# A Helical Minibinder Against the Repressor YtrA

YtrA is a helix-turn-helix transcriptional repressor from Clostridium. The target sequence, which may represent one domain of the protein, was: MIQVDSKSSIPLYEQIHCKVKELILKNALREGDKLPSVRELAFMITINPNTISKAYGKLEEDGIIETFKGKGTFIKSEAKSLVKKYGIFLIEKDLRKILENALLLNLELRDIIKMEKKIYADVEEKNNDRN

The site was a largely hydrophobic patch of helices and loops, with charged residues along its edge. The starting design was a 68-residue minibinder with two helices: SSEEDTRTEAVYIAMLLLAMEILQQRLEQAGPEQREKIARQLEAARPRAKRAMKRYRERREREREEEQ

A model of the two together, with the target as the first chain:
């Protein structure tokens, strides 16, 4: 059994972590919702329960979920706001990298804003077409 | 009670779709033996998701009609 380990592959626990956050942003998962147990989700995905446990642990560390022994795992009230806040932070971090590169190319701020307006319109148009 | 049942169905659907998405990614990288097992799980999950979404839509439609 030889697996080709792709460095571009995101670890399974991180995939689960990200997917749960996406569902929260989309309101597919909401405050007070009960998530499946580690065993239930591991069965659904056919993976080692330790991987699910790691993903749930990370979500709990981030303040997204809370586990009550004997009762289950639930989405916390502040989950959506925390997921949104971190998502905005990541956008700002990526934008900083873009601006640093733009300065290396001697682009002015107005050129960058013009590019952003065009790109935003294209992305917004694609979202509407997919509906 | 009816709202809680609808919410429970919505969570079940969301997590089942998440599972299907991850199973699909694993299928693409699996060896021959695991591929068959994962494919069976994915095949079993599709009709469950389809039925769950149909029940959810029908429940939502009944709830809207009762409010009118």
């Amino acid at each position: 059994m030889i697996q080709v380990d792709s460095k571009s592959s995101i670890p399974l626990y991180e995939q689960i972590h990200c997917k749960v956050k996406e569902l929260i942003l989309k309101n597919a998962l909401r405050e007070g919702d009960k998530l499946p147990s580690v065993r239930e989700l591991a069965f659904m995905i056919t993976i080692n329960p330790n991987t699910i446990s790691k993903a749930y642990g990370k979500l709990e560390e981030d303040g997204i979920i809370e586990t009550f022994k004997g009762k289950g795992t639930f989405i916390k009230s502040e989950a959506k706001s925390l997921v949104k806040k971190y998502g905005i932070f990541l956008i700002e971090k990526d934008l900083r990298k873009i601006l640093e590169n733009a300065l290396l190319l001697n682009l002015e701020l107005r050129d960058i804003i013009k590019m952003e307006k065009k790109i935003y319109a294209d992305v917004e148009e694609k979202n509407n077409d997919r509906n | 009670s009816s709202e809680e049942d609808t919410r429970t169905e919505a969570v079940y659907i969301a997590m089942l779709l998440l599972a299907m998405e991850i199973l699909q990614q694993r299928l693409e990288q699996a060896g021959p033996e695991q591929r068959e097992k994962i494919a069976r799980q994915l095949e079993a999950a599709r009709p469950r998701a389809k039925r769950a979404m149909k029940r959810y839509r029908e429940r939502r439609e009944r709830e809207r009609e009762e409010e009118q």

The structures, like the effects of each sequence change, were inferred by computation rather than measured.

At the outset, the binder's first helix lay across target residues including V20, L23, L29, L41 and I45, with the target's K19 and D33 supplying salt bridges. The second helix reached the target's T46. Each variant was compared with its parent sequence, the best design up to that point. Mutations always refer to the binder.

## M53E

M53E probably made no difference to predicted binding. Neither methionine nor glutamate at this second-helix position kept a contact with the target, so the new charge had no evident partner. The parent sequence was retained.

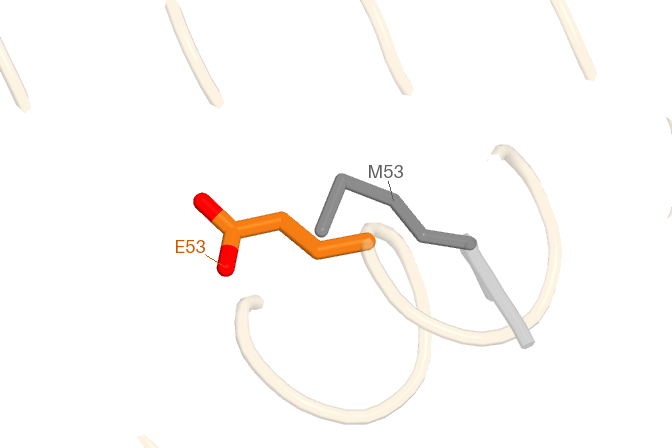
M53E, with no target residue near enough to draw; close-ups show the old side chain in gray, the new one in orange and target residues in blue. Only one of the repeated predictions is pictured each time, with dashes for its possible hydrogen bonds; some don't hold up in repeat predictions, and the text doesn't count them.

## V11A and Q29T

Benchmarked against the parent sequence, the V11A/Q29T variant ranked higher for predicted binding. In the first helix, V11 had rested against the target's L29 and D33, whereas alanine reached only D33. The binder's M15 gained a contact with the target's L35, and its A19 lost one with the target's M44. Position 29, farther along the helix, had no lasting contact before or after.

Removing the branched valine may have let the helix settle differently against the target loop, although the two mutations were not separated. Both were carried forward.

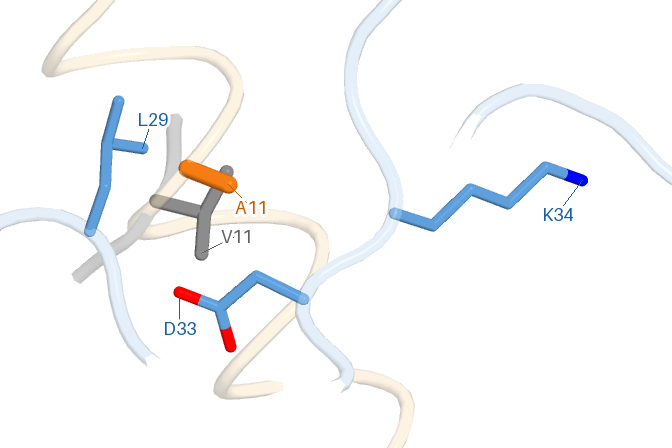
V11A beside the target's L29, D33 and K34.

## R7Q and R26L

For the R7Q/R26L variant, the predicted affinity declined steeply, and the binder could no longer be placed reliably on the target. The two arginines had flanked the first helix's hydrophobic contacts. R7 had formed a salt bridge with the target's D33 and lain against its R30, despite their like charges, while R26 had leaned on the target's L12.

Glutamine cannot form a salt bridge, and leucine lacks arginine's reach and hydrogen-bond donors. Either loss could have mattered. Neither mutation was kept.

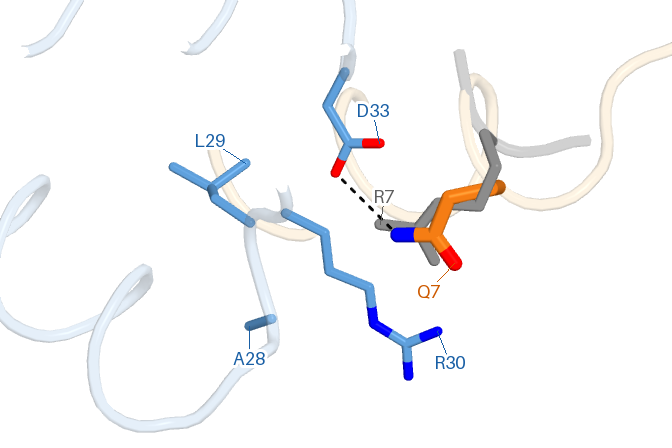
R7Q near the target's A28, L29, R30 and D33.

## R7K

What R7K did, basically, was reduce predicted binding sharply, leaving no dependable bound arrangement. Lysine preserved the positive charge that had paired with the target's D33, so charge alone was apparently insufficient.

Arginine's flat guanidinium group can donate several hydrogen bonds and stack against another arginine, such as the target's R30. In the starting design, R7 had also bonded to the backbone of the target's A28. Neither lysine nor glutamine reproduces that geometry, which would fit both results at this position. R7 stayed.

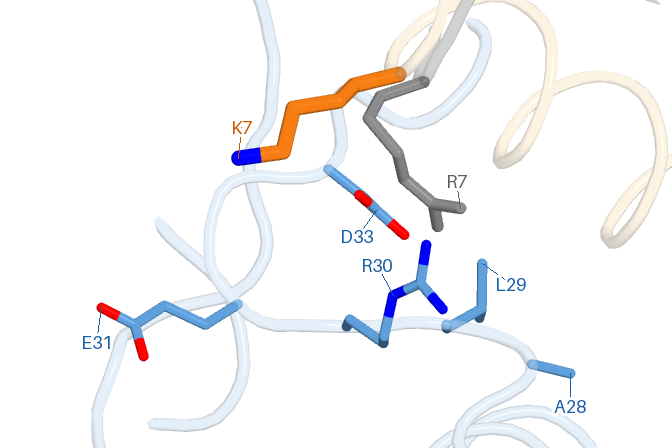
R7K near the target loop residues A28, L29, R30, E31 and D33.

## A11K

When A11K was introduced, modelled binding weakened greatly, and no convincing complex emerged. Alanine had sat directly against the target's D33, where a lysine might seem to offer a salt bridge. Yet only the compact alanine and valine were accommodated here, suggesting too little room for a long, charged side chain. The parent sequence kept A11.

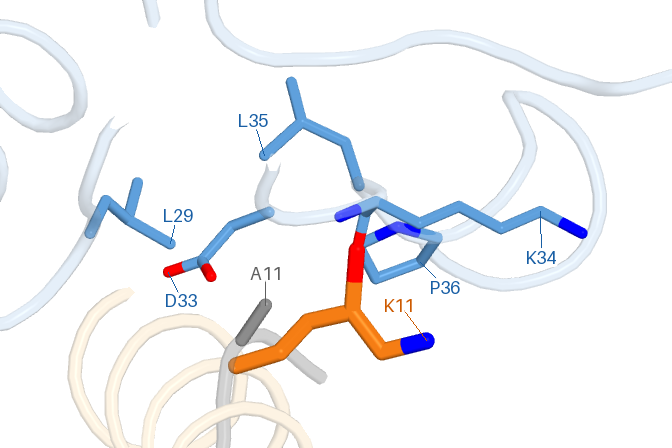
A11K beside the target's L29, D33, K34, L35 and P36.

## Q41A

Q41A was predicted to improve binding. From the second helix, glutamine had pressed against the target's T46 and hydrogen-bonded to its backbone, whereas alanine only grazed that residue.

The lost contacts did not explain the gain. An exposed hydrogen bond may earn little because water competes for both partners, and alanine may have favored the helix or eased crowding. Q41A joined the parent sequence.

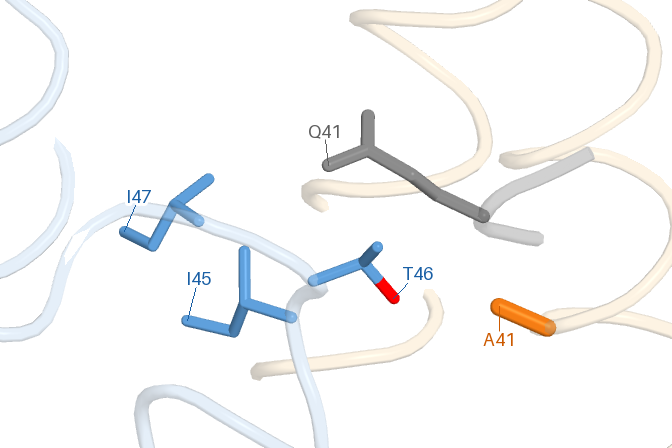
Q41A opposite the target's I45, T46 and I47.

## Y12R, E21D and R26F

Against the parent sequence, the Y12R/E21D/R26F variant ranked lower for predicted binding. All three mutations lay in the first helix. Arginine at 12 preserved tyrosine's contact with the target's M44 and added a salt bridge to its E40. Aspartate at 21 kept the salt bridge to the target's K19 but lost the packing that the longer glutamate had provided.

R26 had touched the target's L12 and I47 and hydrogen-bonded to the backbone of I45 and T46. Phenylalanine instead lay against the target's V4, L12 and Q15, and the binder's L18 gained the target's I16. The lost backbone bonds may have outweighed these additions, but no single mutation could be blamed. The set was discarded.

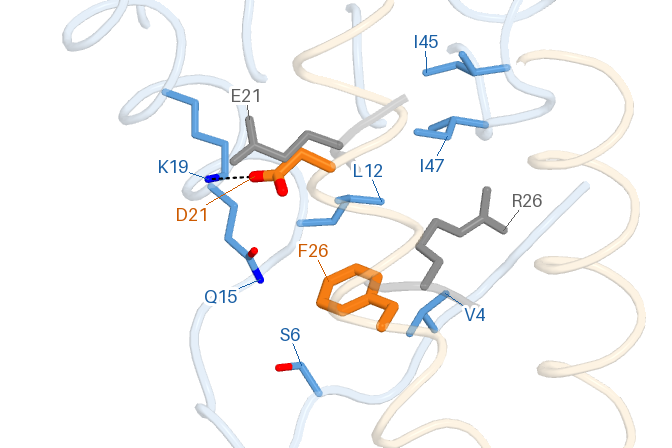
R26F and E21D with the target's V4, S6, L12, Q15, K19, I45 and I47.

## A44R

For the A44R variant, the computed affinity held steady. Alanine in the second helix had made no persistent contact, and arginine merely brushed the target's F43 and T46. A flexible side chain at the rim probably buried too little surface to matter. The parent sequence was unchanged.

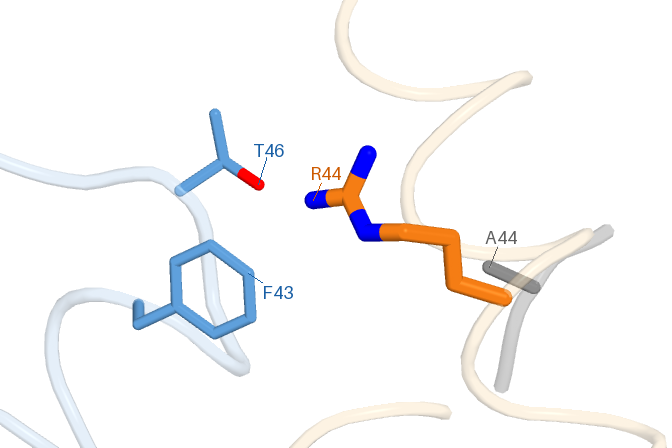
A44R near the target's F43 and T46.

## E4R and A44R

Together, E4R and A44R basically left predicted binding as it was. Position 4, early in the first helix, stayed clear of the target with either charge. This time R44 hydrogen-bonded to the target's T46, and the binder's R48 came to rest on the target's F43. These peripheral contacts brought no evident benefit, and neither mutation was adopted.

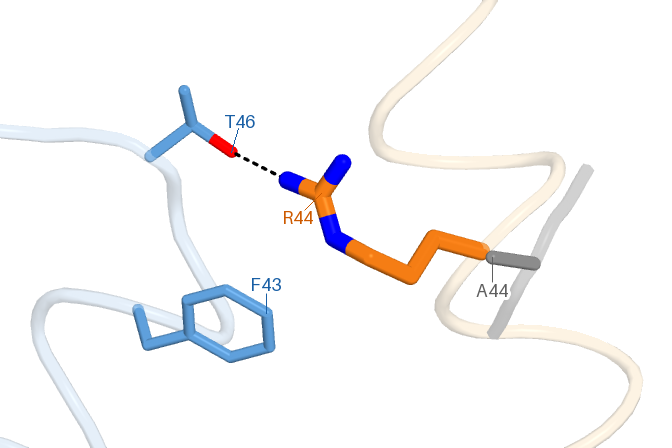
A44R, from the variant with E4R, beside the target's F43 and T46.

## E9I, I22M and L23N

With E9I, I22M and L23N introduced into the first helix, predicted binding improved. Position 9 did not engage the target in either form. I22 had contacted the target's I16, K19 and I45, while methionine kept the first two and exchanged I45 for Q15. Asparagine at 23 retained leucine's contact with the target's I45 and added a hydrogen bond to the backbone of the target's M44. The binder's E21 ceased to pack against the target's K19.

Flexible methionine may have followed the surface better than branched isoleucine, and asparagine's short amide seemed suited to an accessible backbone group. Their separate contributions, and that of E9I, remained unknown. All three entered the parent sequence.

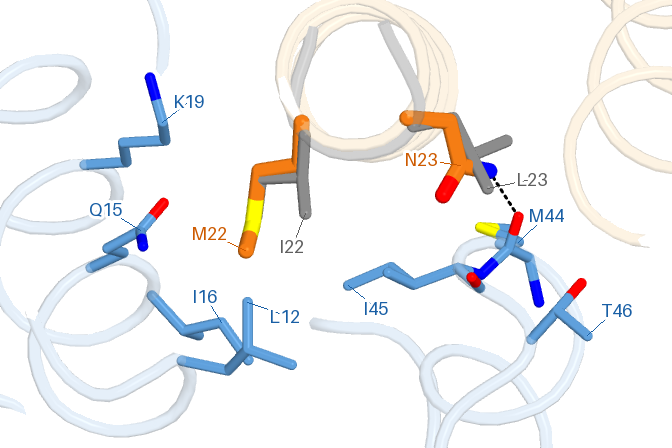
I22M and L23N among the target's L12, Q15, I16, K19, M44, I45 and T46.

## R62E and E67Q

R62E and E67Q were predicted to make little difference to binding. Both lay near the end of the second helix, where neither old nor new side chains held on to the target. The parent sequence stood.

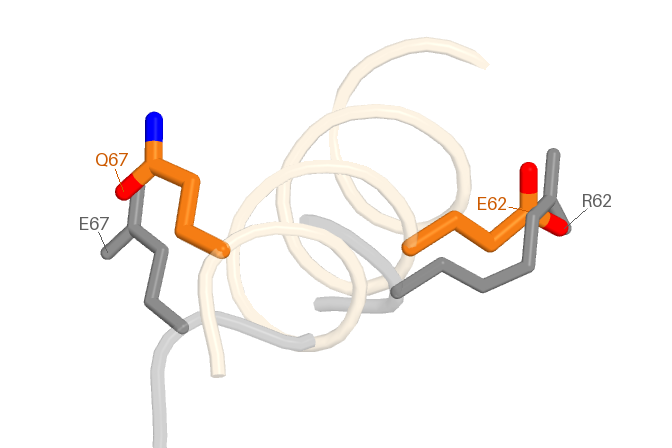
R62E and E67Q, with no target residue within drawing distance.

## A14G and R48M

Compared with the parent sequence, the A14G/R48M variant ranked lower for modelled binding. In the first helix, A14 had nestled against the target's A28 and L29, whereas glycine made only a faint contact with the target's L23. In the second helix, R48 had skimmed the target's F43 and M44, and methionine lost even that.

Glycine removes a packing methyl group and tends to destabilize helices, making A14G the likelier cause, though it was not tested alone. Both mutations were dropped.

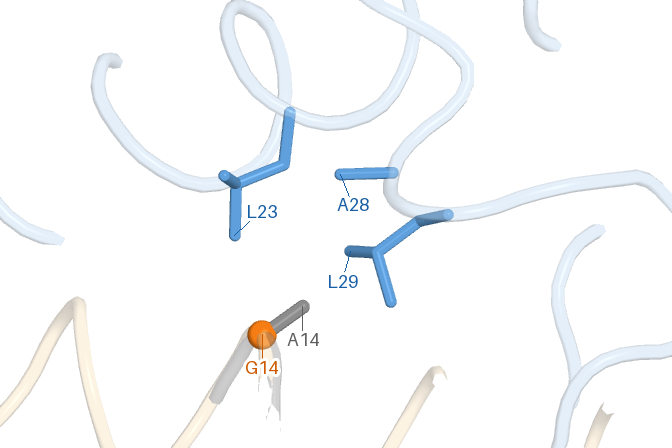
A14G facing the target's L23, A28 and L29.

## L16I, A19E and N23K

For the L16I/A19E/N23K variant, the predicted affinity fell drastically, and the binder's position became uncertain. These first-helix residues had gathered around the target's M44 and I45. L16 had touched M44, A19 had touched both, and N23 had combined packing on I45 with its bond to the M44 backbone.

Glutamate probably forced bulk and charge into a close hydrophobic contact. Lysine may have spoiled the fit of the shorter asparagine, and isoleucine moved a branch nearer the helix backbone. The effects could not be separated, and none of the mutations was retained.

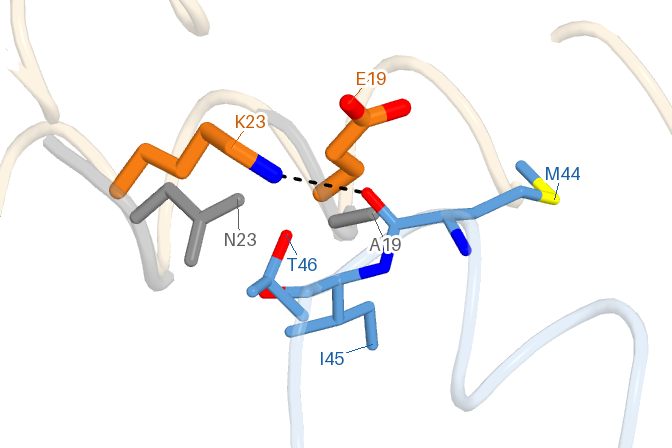
N23K and A19E beside the target's M44, I45 and T46.

## E28K, A44R and E65R

The combination of E28K, A44R and E65R left computed binding essentially where it was. Position 28 in the first helix and position 65 in the second had no stable contacts before or after. Unlike alanine, R44 lay against the target's F43 and hydrogen-bonded to its backbone. Its shifting partners across variants suggested a mobile side chain rather than an anchor. The parent sequence was kept.

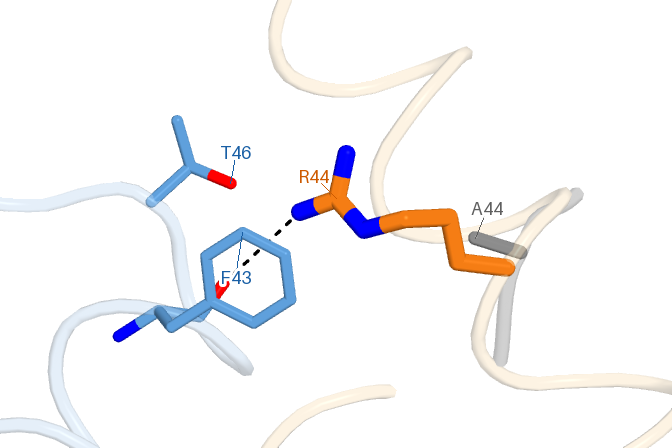
A44R, from the variant with E28K and E65R, near the target's F43 and T46.

## A45L

When A45L was introduced, expected binding stayed about the same. Leucine reached from the second helix to the target's M44, which alanine had not contacted. The first helix already covered part of that methionine, perhaps leaving little to gain. A45L was not carried forward.

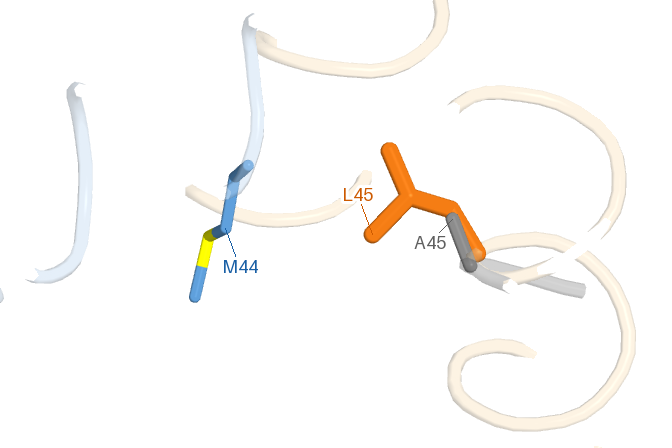
A45L next to the target's M44.

## E28K, R51E and E63L

E28K, R51E and E63L together had no appreciable effect on modelled binding. Position 28 in the first helix and positions 51 and 63 in the second remained out of regular contact with the target, so their altered charges presumably faced solvent. The parent sequence again stood.

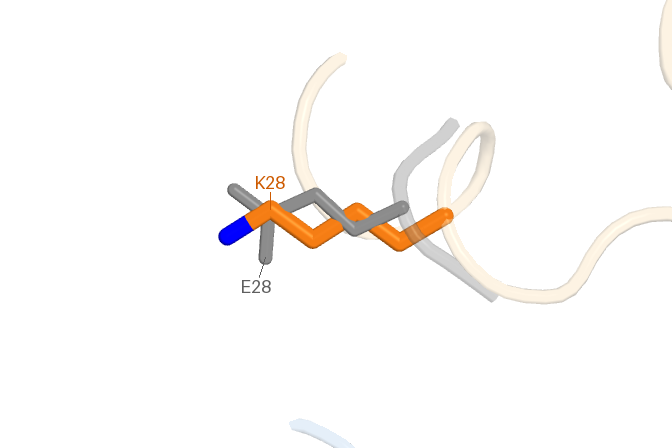
E28K, with no target residue close enough to appear.

## The resulting design

The best design carried E9I, V11A, I22M, L23N, Q29T and Q41A. It ranked far above the starting design for predicted binding, and its interface was modelled with confidence. Its sequence was: SSEEDTRTIAAYIAMLLLAMEMNQQRLETAGPEQREKIARALEAARPRAKRAMKRYRERREREREEEQ

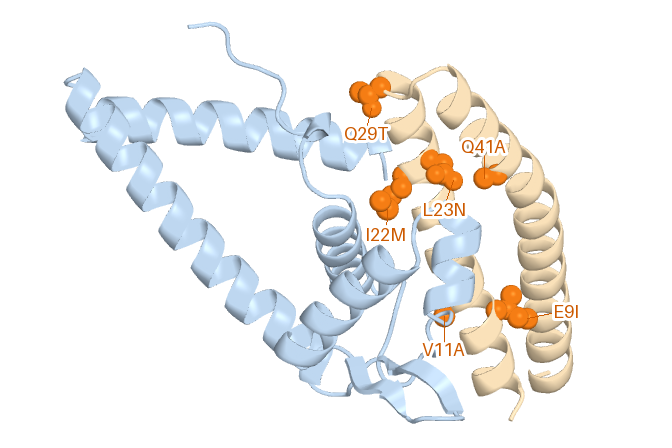
The final complex, with the target in pale blue, the binder in pale orange and side chains that differ from the start as orange spheres.

## What YtrA asked of a binder

The predictions favored an interface carried by the first helix. At one end, they called for arginine at 7, facing the target's D33, R30 and A28 backbone, followed by small residues at 11 and 14, both best served by alanine among those tried.

In the middle, the favored design presented hydrophobic side chains. The binder's M15 contacted the target's V20, L29, L35, P36 and L41, and its L18 met the target's K19, V20 and L23. The binder's Y12, L16 and small A19 covered the target's M44.

Farther along, the preferred combination had glutamate at 21 paired with the target's K19 and methionine at 22 against the target's Q15, I16 and K19. Asparagine at 23 and arginine at 26 bonded to the backbone of the target's M44 and I45, respectively. On the second helix, alanine was preferred to glutamine at 41.

The predictions argued against lysine at 7 or 11 and, less directly, against glycine at 14, new charges at 19 and 23, and hydrophobic replacements for R26. Extra rim contacts from positions 44 and 45 and charge changes away from the interface offered no predicted advantage.